The target is ParE, a plasmid stabilization system protein from Bacteroidota, and the sequence used here may be just one domain of it.

Target sequence: MKTYLSELAESQLLDLLDYLIYKWGVKVRDNFLTKLDLKIKQISKHPYSCPESKEFGNLFKCVVTKQTTFFYRVDKEQEEIEIITVFDTRRDPENRNLVE

The binder is a 125-residue nanobody, numbered sequentially along its chain rather than by an antibody scheme.

Starting nanobody: DVQLVESGGGSVQAGGSLRLSCAASGKTPGIYSMGWFRQAPGKEREGVAAGRKFRRSTYYADSVKGRFTVSLDNAENTVYLQMNSLKPEDTALYYCAAGDDFGSEGWSPEGMDYWGQGTQVTVSS

The predicted pose of the binder on its target:
Amino acid sequence: MKTYLSELAESQLLDLLDYLIYKWGVKVRDNFLTKLDLKIKQISKHPYSCPESKEFGNLFKCVVTKQTTFFYRVDKEQEEIEIITVFDTRRDPENRNLVE
Amino acid sequence: DVQLVESGGGSVQAGGSLRLSCAASGKTPGIYSMGWFRQAPGKEREGVAAGRKFRRSTYYADSVKGRFTVSLDNAENTVYLQMNSLKPEDTALYYCAAGDDFGSEGWSPEGMDYWGQGTQVTVSS
């Protein structure tokens, strides 16, 4: 299936990448992106491989790292996956229960 | 390291079509945008068309809108440029480029992390 980011998820991801570079450097950012890419490839081939979200109906919760989770929906008819939001507890501790 | 490899350039009569392709090889973290620039002799390099990885949004220069179509294959990290209704003014060296976003000013050279070697497109009258 084709996977794409919502406008919100893209903004959140770009902000996270800038934060990772600032605090830890390019290598940490690149390592995170490698893990993210693997997860996106996983759900693109197996759309229901991540569990359903407790927090949001109709969404699936995919853990990328201990600190970072994204939520996505599956459109079977269009054969598309949309990543709705990306949360990281290092950037926004108030979203901690959404990642846990 | 990332390498961008262009193909599909050549010579064509006005009104004809060409399809360019550009594949990224190696490790590709941080590539969100791929697209095309062109430079004619004696002119500045200009943005032509670009797409975002995992987004449907695209950029087109006004001079190519409706004639050129950019597309991305995220699985292959490959960007294509379908050029239709070619004009002599489209004659230029076409460069593939990639970066982490379009930037606030659209598809500009200053924001690109990786560049191809370029492929020549020549459109004769």
């Amino acid at each position: 299936m084709k996977t794409y980011l919502s406008e919100l998820a893209e903004s959140q991801l770009l902000d996270l990448l800038d934060y990772l570079i600032y605090k830890w450097g390019v290598k940490v950012r690149d390592n995170f992106l490698t893990k993210l890419d693997l997860k996106i490839k996983q759900i693109s081939k197996h759309p229901y491989s991540c569990p359903e979200s407790k927090e949001f109906g109709n969404l699936f919760k995919c853990v990328v790292t201990k600190q970072t989770t994204f939520f996505y929906r599956v459109d079977k008819e269009q054969e598309e996956i949309e990543i709705i939001t990306v949360f990281d507890t290092r950037r926004d501790p108030e979203n901690r229960n959404l990642v846990e | 390291d990332v390498q961008l490899v262009e193909s599909g350039g050549g010579s064509v009569q006005a009104g004809g079509s060409l399809r360019l392709s550009c594949a990224a090889s190696g490790k590709t973290p941080g590539i969100y945008s791929m697209g095309w620039f062109r430079q004619a002799p004696g002119k500045e390099r200009e943005g032509v068309a670009a797409g975002r990885k995992f987004r449907r949004s695209t950029y087109y220069a006004d001079s190519v809108k409706g004639r050129f179509t950019v597309s991305l294959d995220n699985a292959e990290n490959t960007v294509y440029l379908q050029m239709n209704s070619l004009k002599p003014e489209d004659t230029a060296l076409y460069y593939c480029a990639a970066g982490d976003d379009f930037g606030s000013e659209g598809w500009s050279p200053e924001g690109m992390d990786y560049w191809g070697q370029g492929t020549q497109v020549t459109v004769s009258s």

The site on ParE spans helical residues from Glu10 to Leu17 and from Arg29 to Lys41, along with the strand residues Thr3, Tyr4, Leu5 and Glu80. All structures and binding effects described here are computed predictions, not measurements. Each mutant changes the nanobody and is compared with the parent, meaning the best design so far.

What does Arg56Trp do in CDR2, where the arginine lies against the target's Tyr4 and forms a salt bridge with its Glu80?

Result: It is predicted to weaken binding, and the starting design remains the parent. The mutant cannot be placed reliably on the target. Tryptophan has no charge to offer Glu80, which may explain the loss.

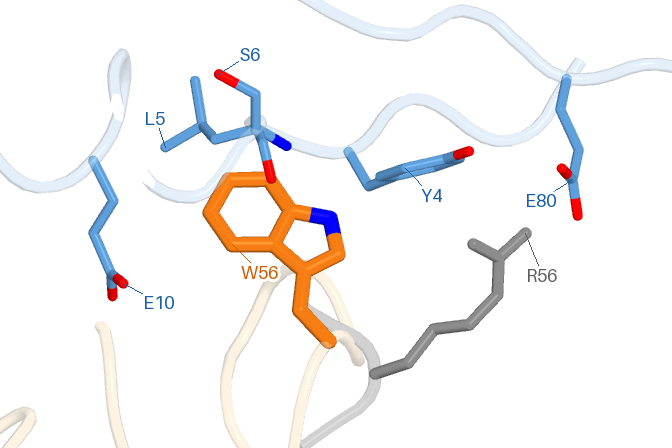
Arg56Trp overlaid on the parent's pose near the target's Tyr4 and Glu80, with the old side chain gray, the new one orange and target residues blue. These views use one predicted model apiece and draw its polar contacts as dashes; the description keeps to bonds found in a majority of the models.

Next door, Arg55 packs against the target's Leu5 and Glu10, hydrogen-bonds to the Leu5 backbone and forms a salt bridge with Glu10. How does Arg55Tyr fare?

Result: This mutant is a poorer predicted binder and is set aside. Its position on the target is uncertain, but a neutral ring is probably a poor substitute for the charge facing Glu10.

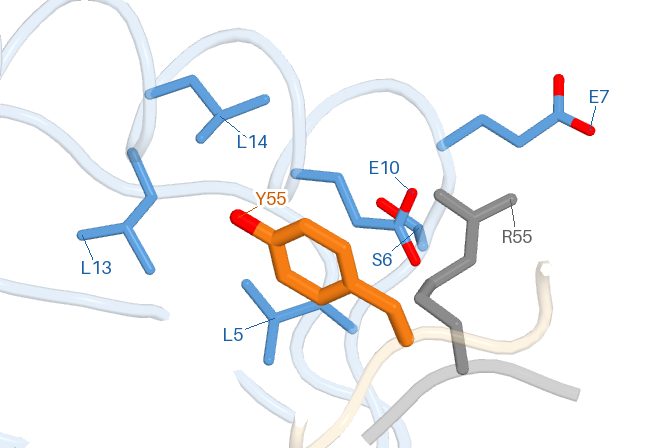
Arg55Tyr with the target's Leu5, Glu7 and Glu10.

In CDR1, Tyr32 rests on the target's Leu13, Leu14 and Leu17. What follows when Tyr32Phe removes its hydroxyl?

Result: The mutation is predicted to be harmless but no improvement, so the parent stands. Phenylalanine touches the target's Leu33 instead. The hydroxyl appears dispensable among these leucines.

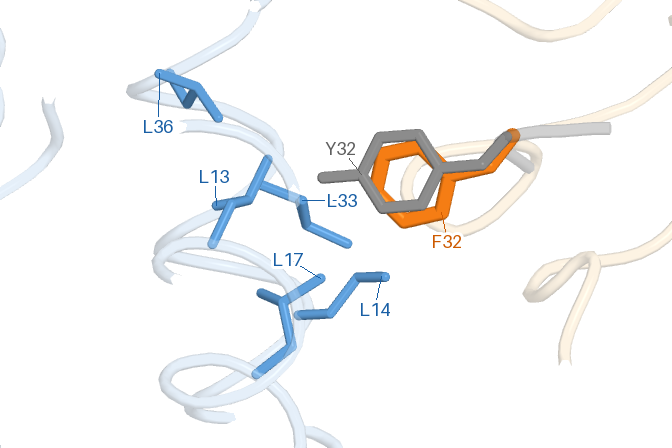
Tyr32Phe with the target's Leu13, Leu14, Leu17 and Leu33.

What about Arg56Lys, which puts a different positive side chain where arginine meets the target's Tyr4 and Glu80?

Result: Predicted binding is about unchanged, and the parent is kept. Retaining the charge may be enough here, though the modelled pose is too uncertain to show whether lysine reaches Glu80.

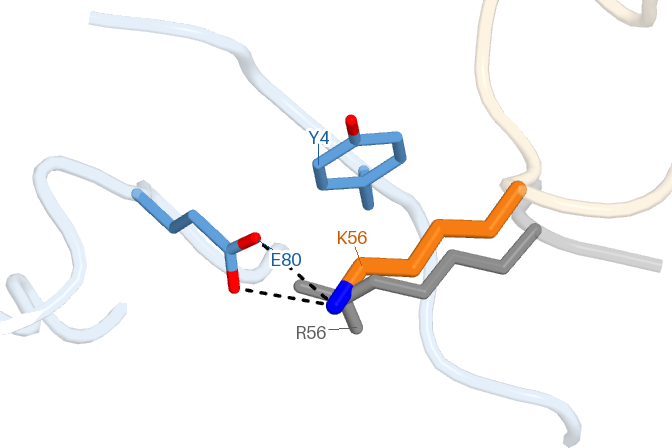
Arg56Lys with the target's Tyr4 and Glu80.

And Arg56Asn, which puts a short, neutral amide at that same contact with the target's Tyr4 and Glu80?

Result: Asparagine is predicted to be harmful and is not adopted. No dependable pose emerges. Together with the tryptophan and lysine mutants, this suggests that polarity is not enough and that position 56 needs a positive charge.

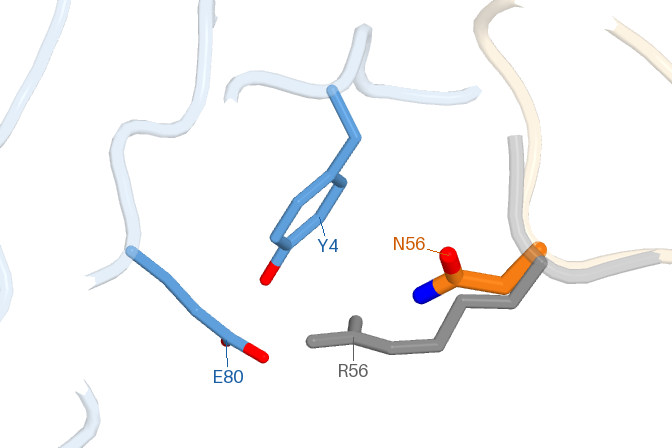
Arg56Asn overlaid on the parent's pose, with the target's Tyr4 and Glu80.

Pro29 in CDR1 sits against the target's Asp30 and Leu33. What is the effect of Pro29Gly?

Result: The mutation is predicted to weaken binding and is dropped. The complex is not modelled with confidence. Glycine removes the ring's packing surface and loosens the backbone, and either could contribute.

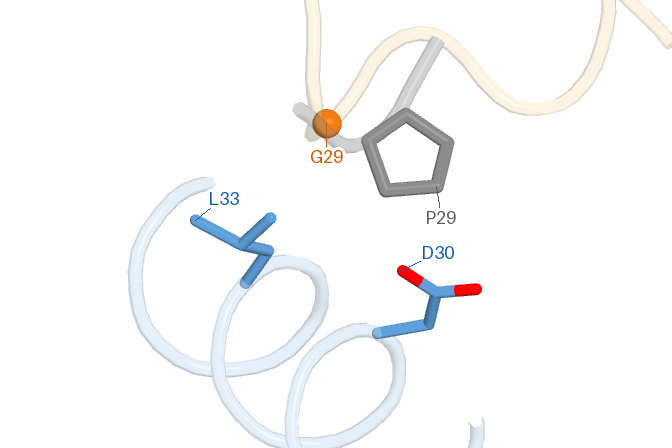
Pro29Gly with the target's Asp30 and Leu33.

What happens with Tyr32Leu, which puts a branched aliphatic side chain where the ring meets the target's Leu13, Leu14 and Leu17?

Result: This is a far better predicted binder, and it becomes the parent. Leu32 packs against the target's Leu33, and the nanobody shifts its pose. In CDR3, Asp100 gains a salt bridge with the target's Arg29, while Phe102 gains packing against the target's Leu5 and Leu13. Phenylalanine at position 32 also reached Leu33 without any benefit, so the likelier explanation is that the smaller leucine lets CDR3 settle onto the target.

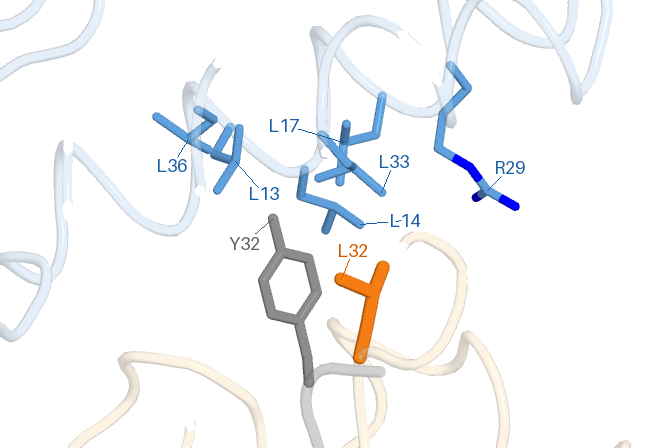
Tyr32Leu with the target's Leu13, Leu14, Leu17, Arg29 and Leu33.

In this parent, Lys53 of CDR2 forms a salt bridge with the target's Asp37. How does Lys53Arg compare?

Result: It is predicted to weaken binding greatly, so lysine stays. The mutant has no reliable pose, and the contacts do not explain the loss, since the charge is preserved. The bulkier tip of arginine may simply not fit.

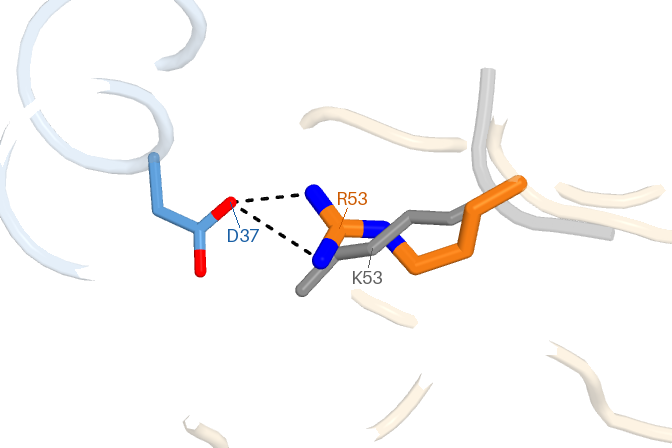
Lys53Arg with the target's Asp37.

Gly103 in CDR3 only grazes the target's Leu14. What does the added methyl group of Gly103Ala do?

Result: The mutation is predicted to be harmful and is left behind. Alanine does pack against Leu14, so the contacts alone do not account for this. The loop may need the backbone freedom of glycine.

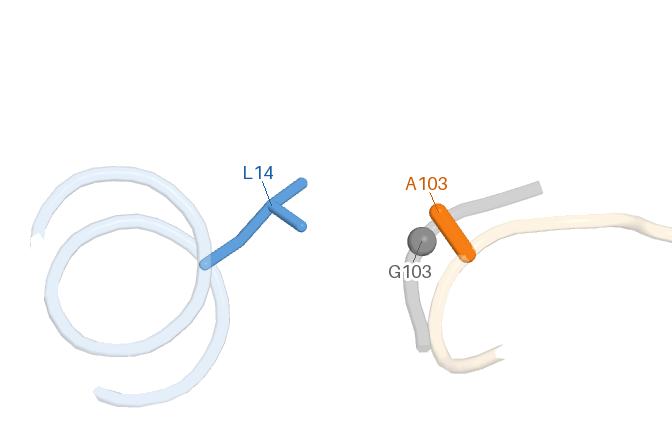
Gly103Ala with the target's Leu14.

Phe54 in CDR2 makes a backbone-to-backbone hydrogen bond with the target's Leu5 and packs against Leu5 and Ile40. What comes of Phe54Trp?

Result: Tryptophan is predicted to strengthen binding, and the new parent carries Tyr32Leu/Phe54Trp. Trp54 keeps those contacts and also reaches the target's Leu13, Leu33, Leu36 and Asp37. The larger ring probably fills this mostly hydrophobic pocket between strand and helices more completely.

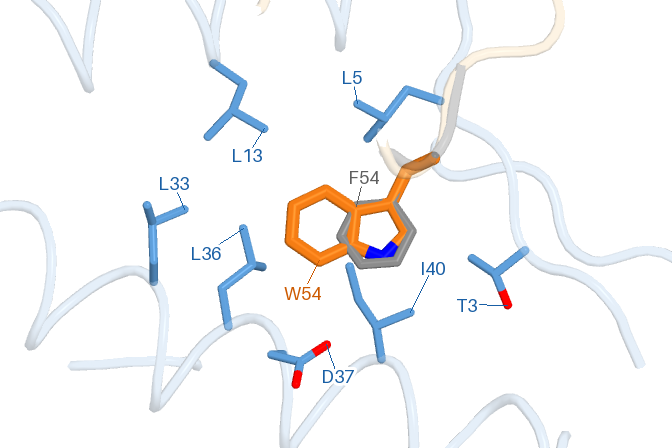
Phe54Trp with the target's Leu5, Leu13, Leu33, Leu36, Asp37 and Ile40.

The nanobody's Gly30, in CDR1, just brushes the target's Asp30. What does Gly30Ile change?

Result: It is predicted to be neutral and is not carried forward. Isoleucine packs against the target's Leu33, Thr34 and Asp37, but the nanobody's Pro29 loses its contact with the target's Asp30. The gain and the loss may cancel.

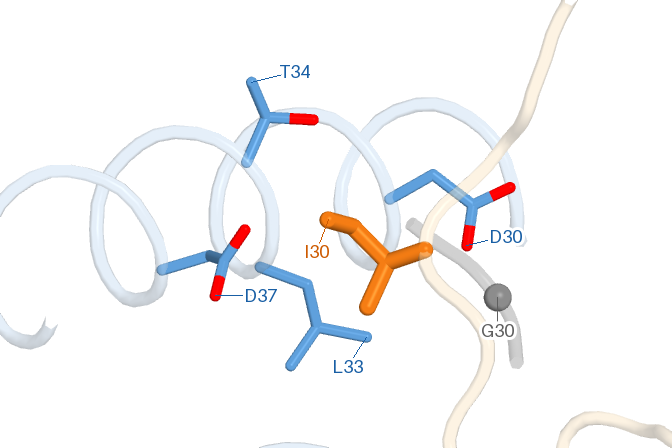
Gly30Ile with the target's Asp30, Leu33, Thr34 and Asp37.

Phe102 in CDR3 lies against the target's Leu5, Glu10, Leu13 and Leu14. How does the nanobody respond to Phe102Arg?

Result: The mutant is a poorer predicted binder, so phenylalanine remains. Arginine hydrogen-bonds to the backbone of the target's Leu14 and forms a salt bridge with its Asp18, but also comes near the like charge of its Arg29. The new polar contacts apparently cannot offset that repulsion and the lost hydrophobic packing.

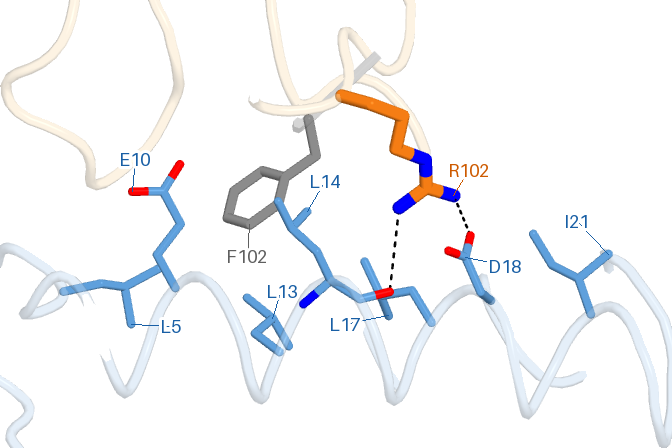
Phe102Arg with the target's Leu5, Glu10, Leu13, Leu14 and Asp18.

In the current parent, Arg55 packs against the target's Glu10 and forms a salt bridge with it. What if Arg55Gly removes the side chain?

Result: Predicted binding weakens sharply, and the parent is unchanged. No trustworthy pose is found. As with tyrosine, losing the charge opposite Glu10 is a likely cause, and glycine may also make the loop too flexible.

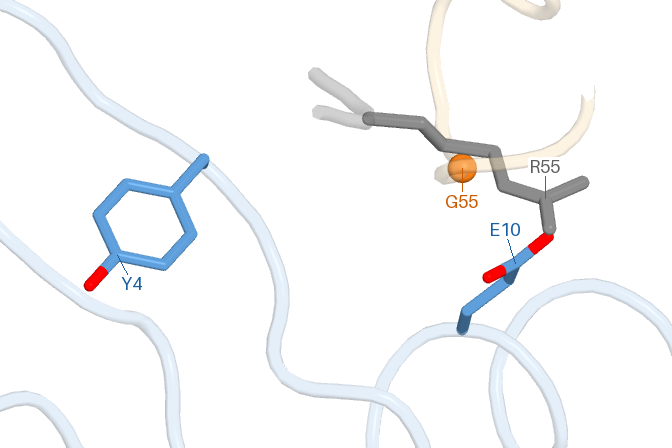
Arg55Gly with the target's Tyr4 and Glu10.

Trp54 hydrogen-bonds to the target's Leu5 through the backbone and packs among Leu5, Leu13, Leu33, Leu36, Asp37 and Ile40. What does Trp54Arg do there?

Result: It is predicted to be very harmful, so tryptophan is retained. The mutant's placement is uncertain. Although the target's Asp37 is nearby, the pocket is largely nonpolar and probably suits an aromatic ring much better than a charge.

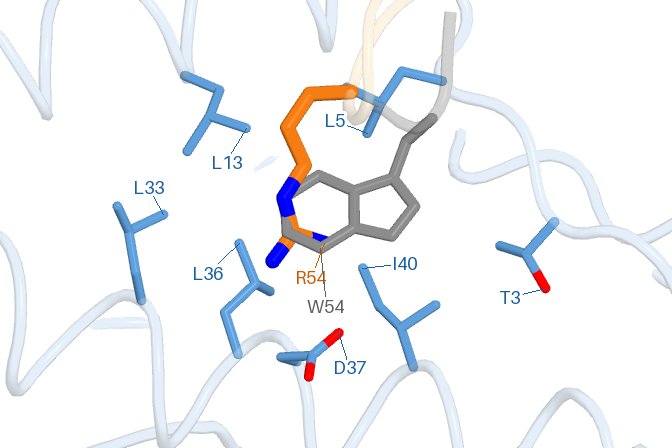
Trp54Arg overlaid on the parent's pose, with the target's Leu5, Leu13, Leu33, Leu36, Asp37 and Ile40.

Asp100 in CDR3 lies against the target's Arg29 and forms a salt bridge with it. What is the outcome of Asp100Thr?

Result: This is a far poorer predicted binder and is discarded. Threonine makes no lasting contact with the target. The nanobody's Leu32 also loses the target's Leu33, and its Phe102 loses the target's Leu13, which suggests that the salt bridge holds the neighboring packing in place.

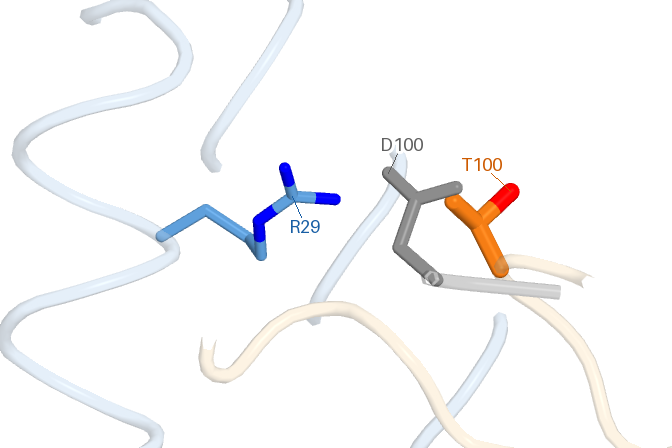
Asp100Thr with the target's Arg29.

How does Arg56Trp behave in the Tyr32Leu/Phe54Trp parent, where Arg56 still touches the target's Tyr4 and pairs with its Glu80?

Result: It is predicted to weaken binding severely, and arginine stays. Tryptophan packs against the target's Lys2, Tyr4 and Glu80, but the salt bridge is gone. This fits the inference that charge matters more than contact area at this position.

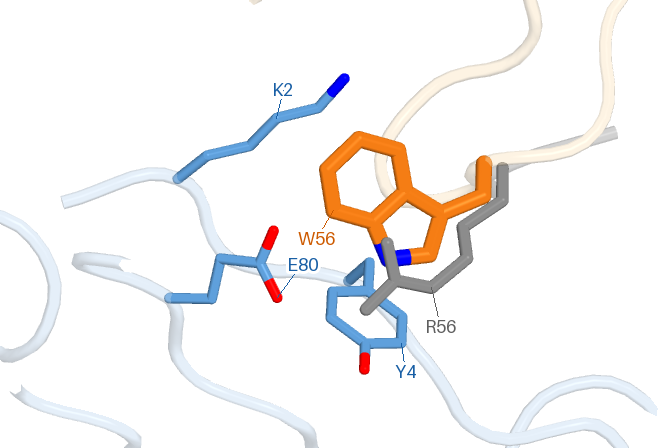
Arg56Trp with the target's Lys2, Tyr4 and Glu80.

The best design overall is Tyr32Leu/Phe54Trp. It is a far better predicted binder than the starting nanobody, and its interface is modelled with confidence.

Final nanobody: DVQLVESGGGSVQAGGSLRLSCAASGKTPGILSMGWFRQAPGKEREGVAAGRKWRRSTYYADSVKGRFTVSLDNAENTVYLQMNSLKPEDTALYYCAAGDDFGSEGWSPEGMDYWGQGTQVTVSS

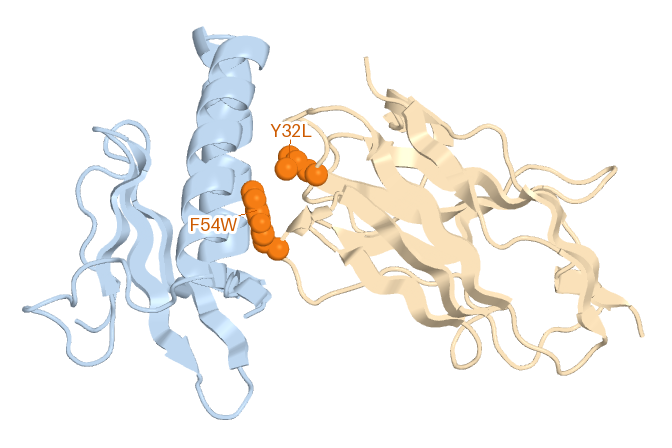
The final complex, with the target pale blue, the nanobody pale orange and the side chains of Tyr32Leu/Phe54Trp as orange spheres.

For this target, the predictions favor a hydrophobic center surrounded by matched charges. The center takes a large aromatic at nanobody position 54, where tryptophan fills the pocket between the target's Leu5, Leu13, Leu33, Leu36 and Ile40 and keeps a backbone hydrogen bond to Leu5. The nanobody's Phe102 covers the target's Leu5, Leu13 and Leu14, and position 32 does best with leucine rather than a ring, resting on the target's Leu33.

Around that center, the nanobody's Lys53, Arg55, Arg56 and Asp100 pair with the target's Asp37, Glu10, Glu80 and Arg29, respectively. Lysine appears tolerable at 56, but arginine is no substitute at 53. The predictions also favor keeping the nanobody's Pro29 and Gly103. They argue against putting arginine at the hydrophobic positions 54 and 102, and against trading a salt bridge for a neutral side chain, even one that touches more of the target.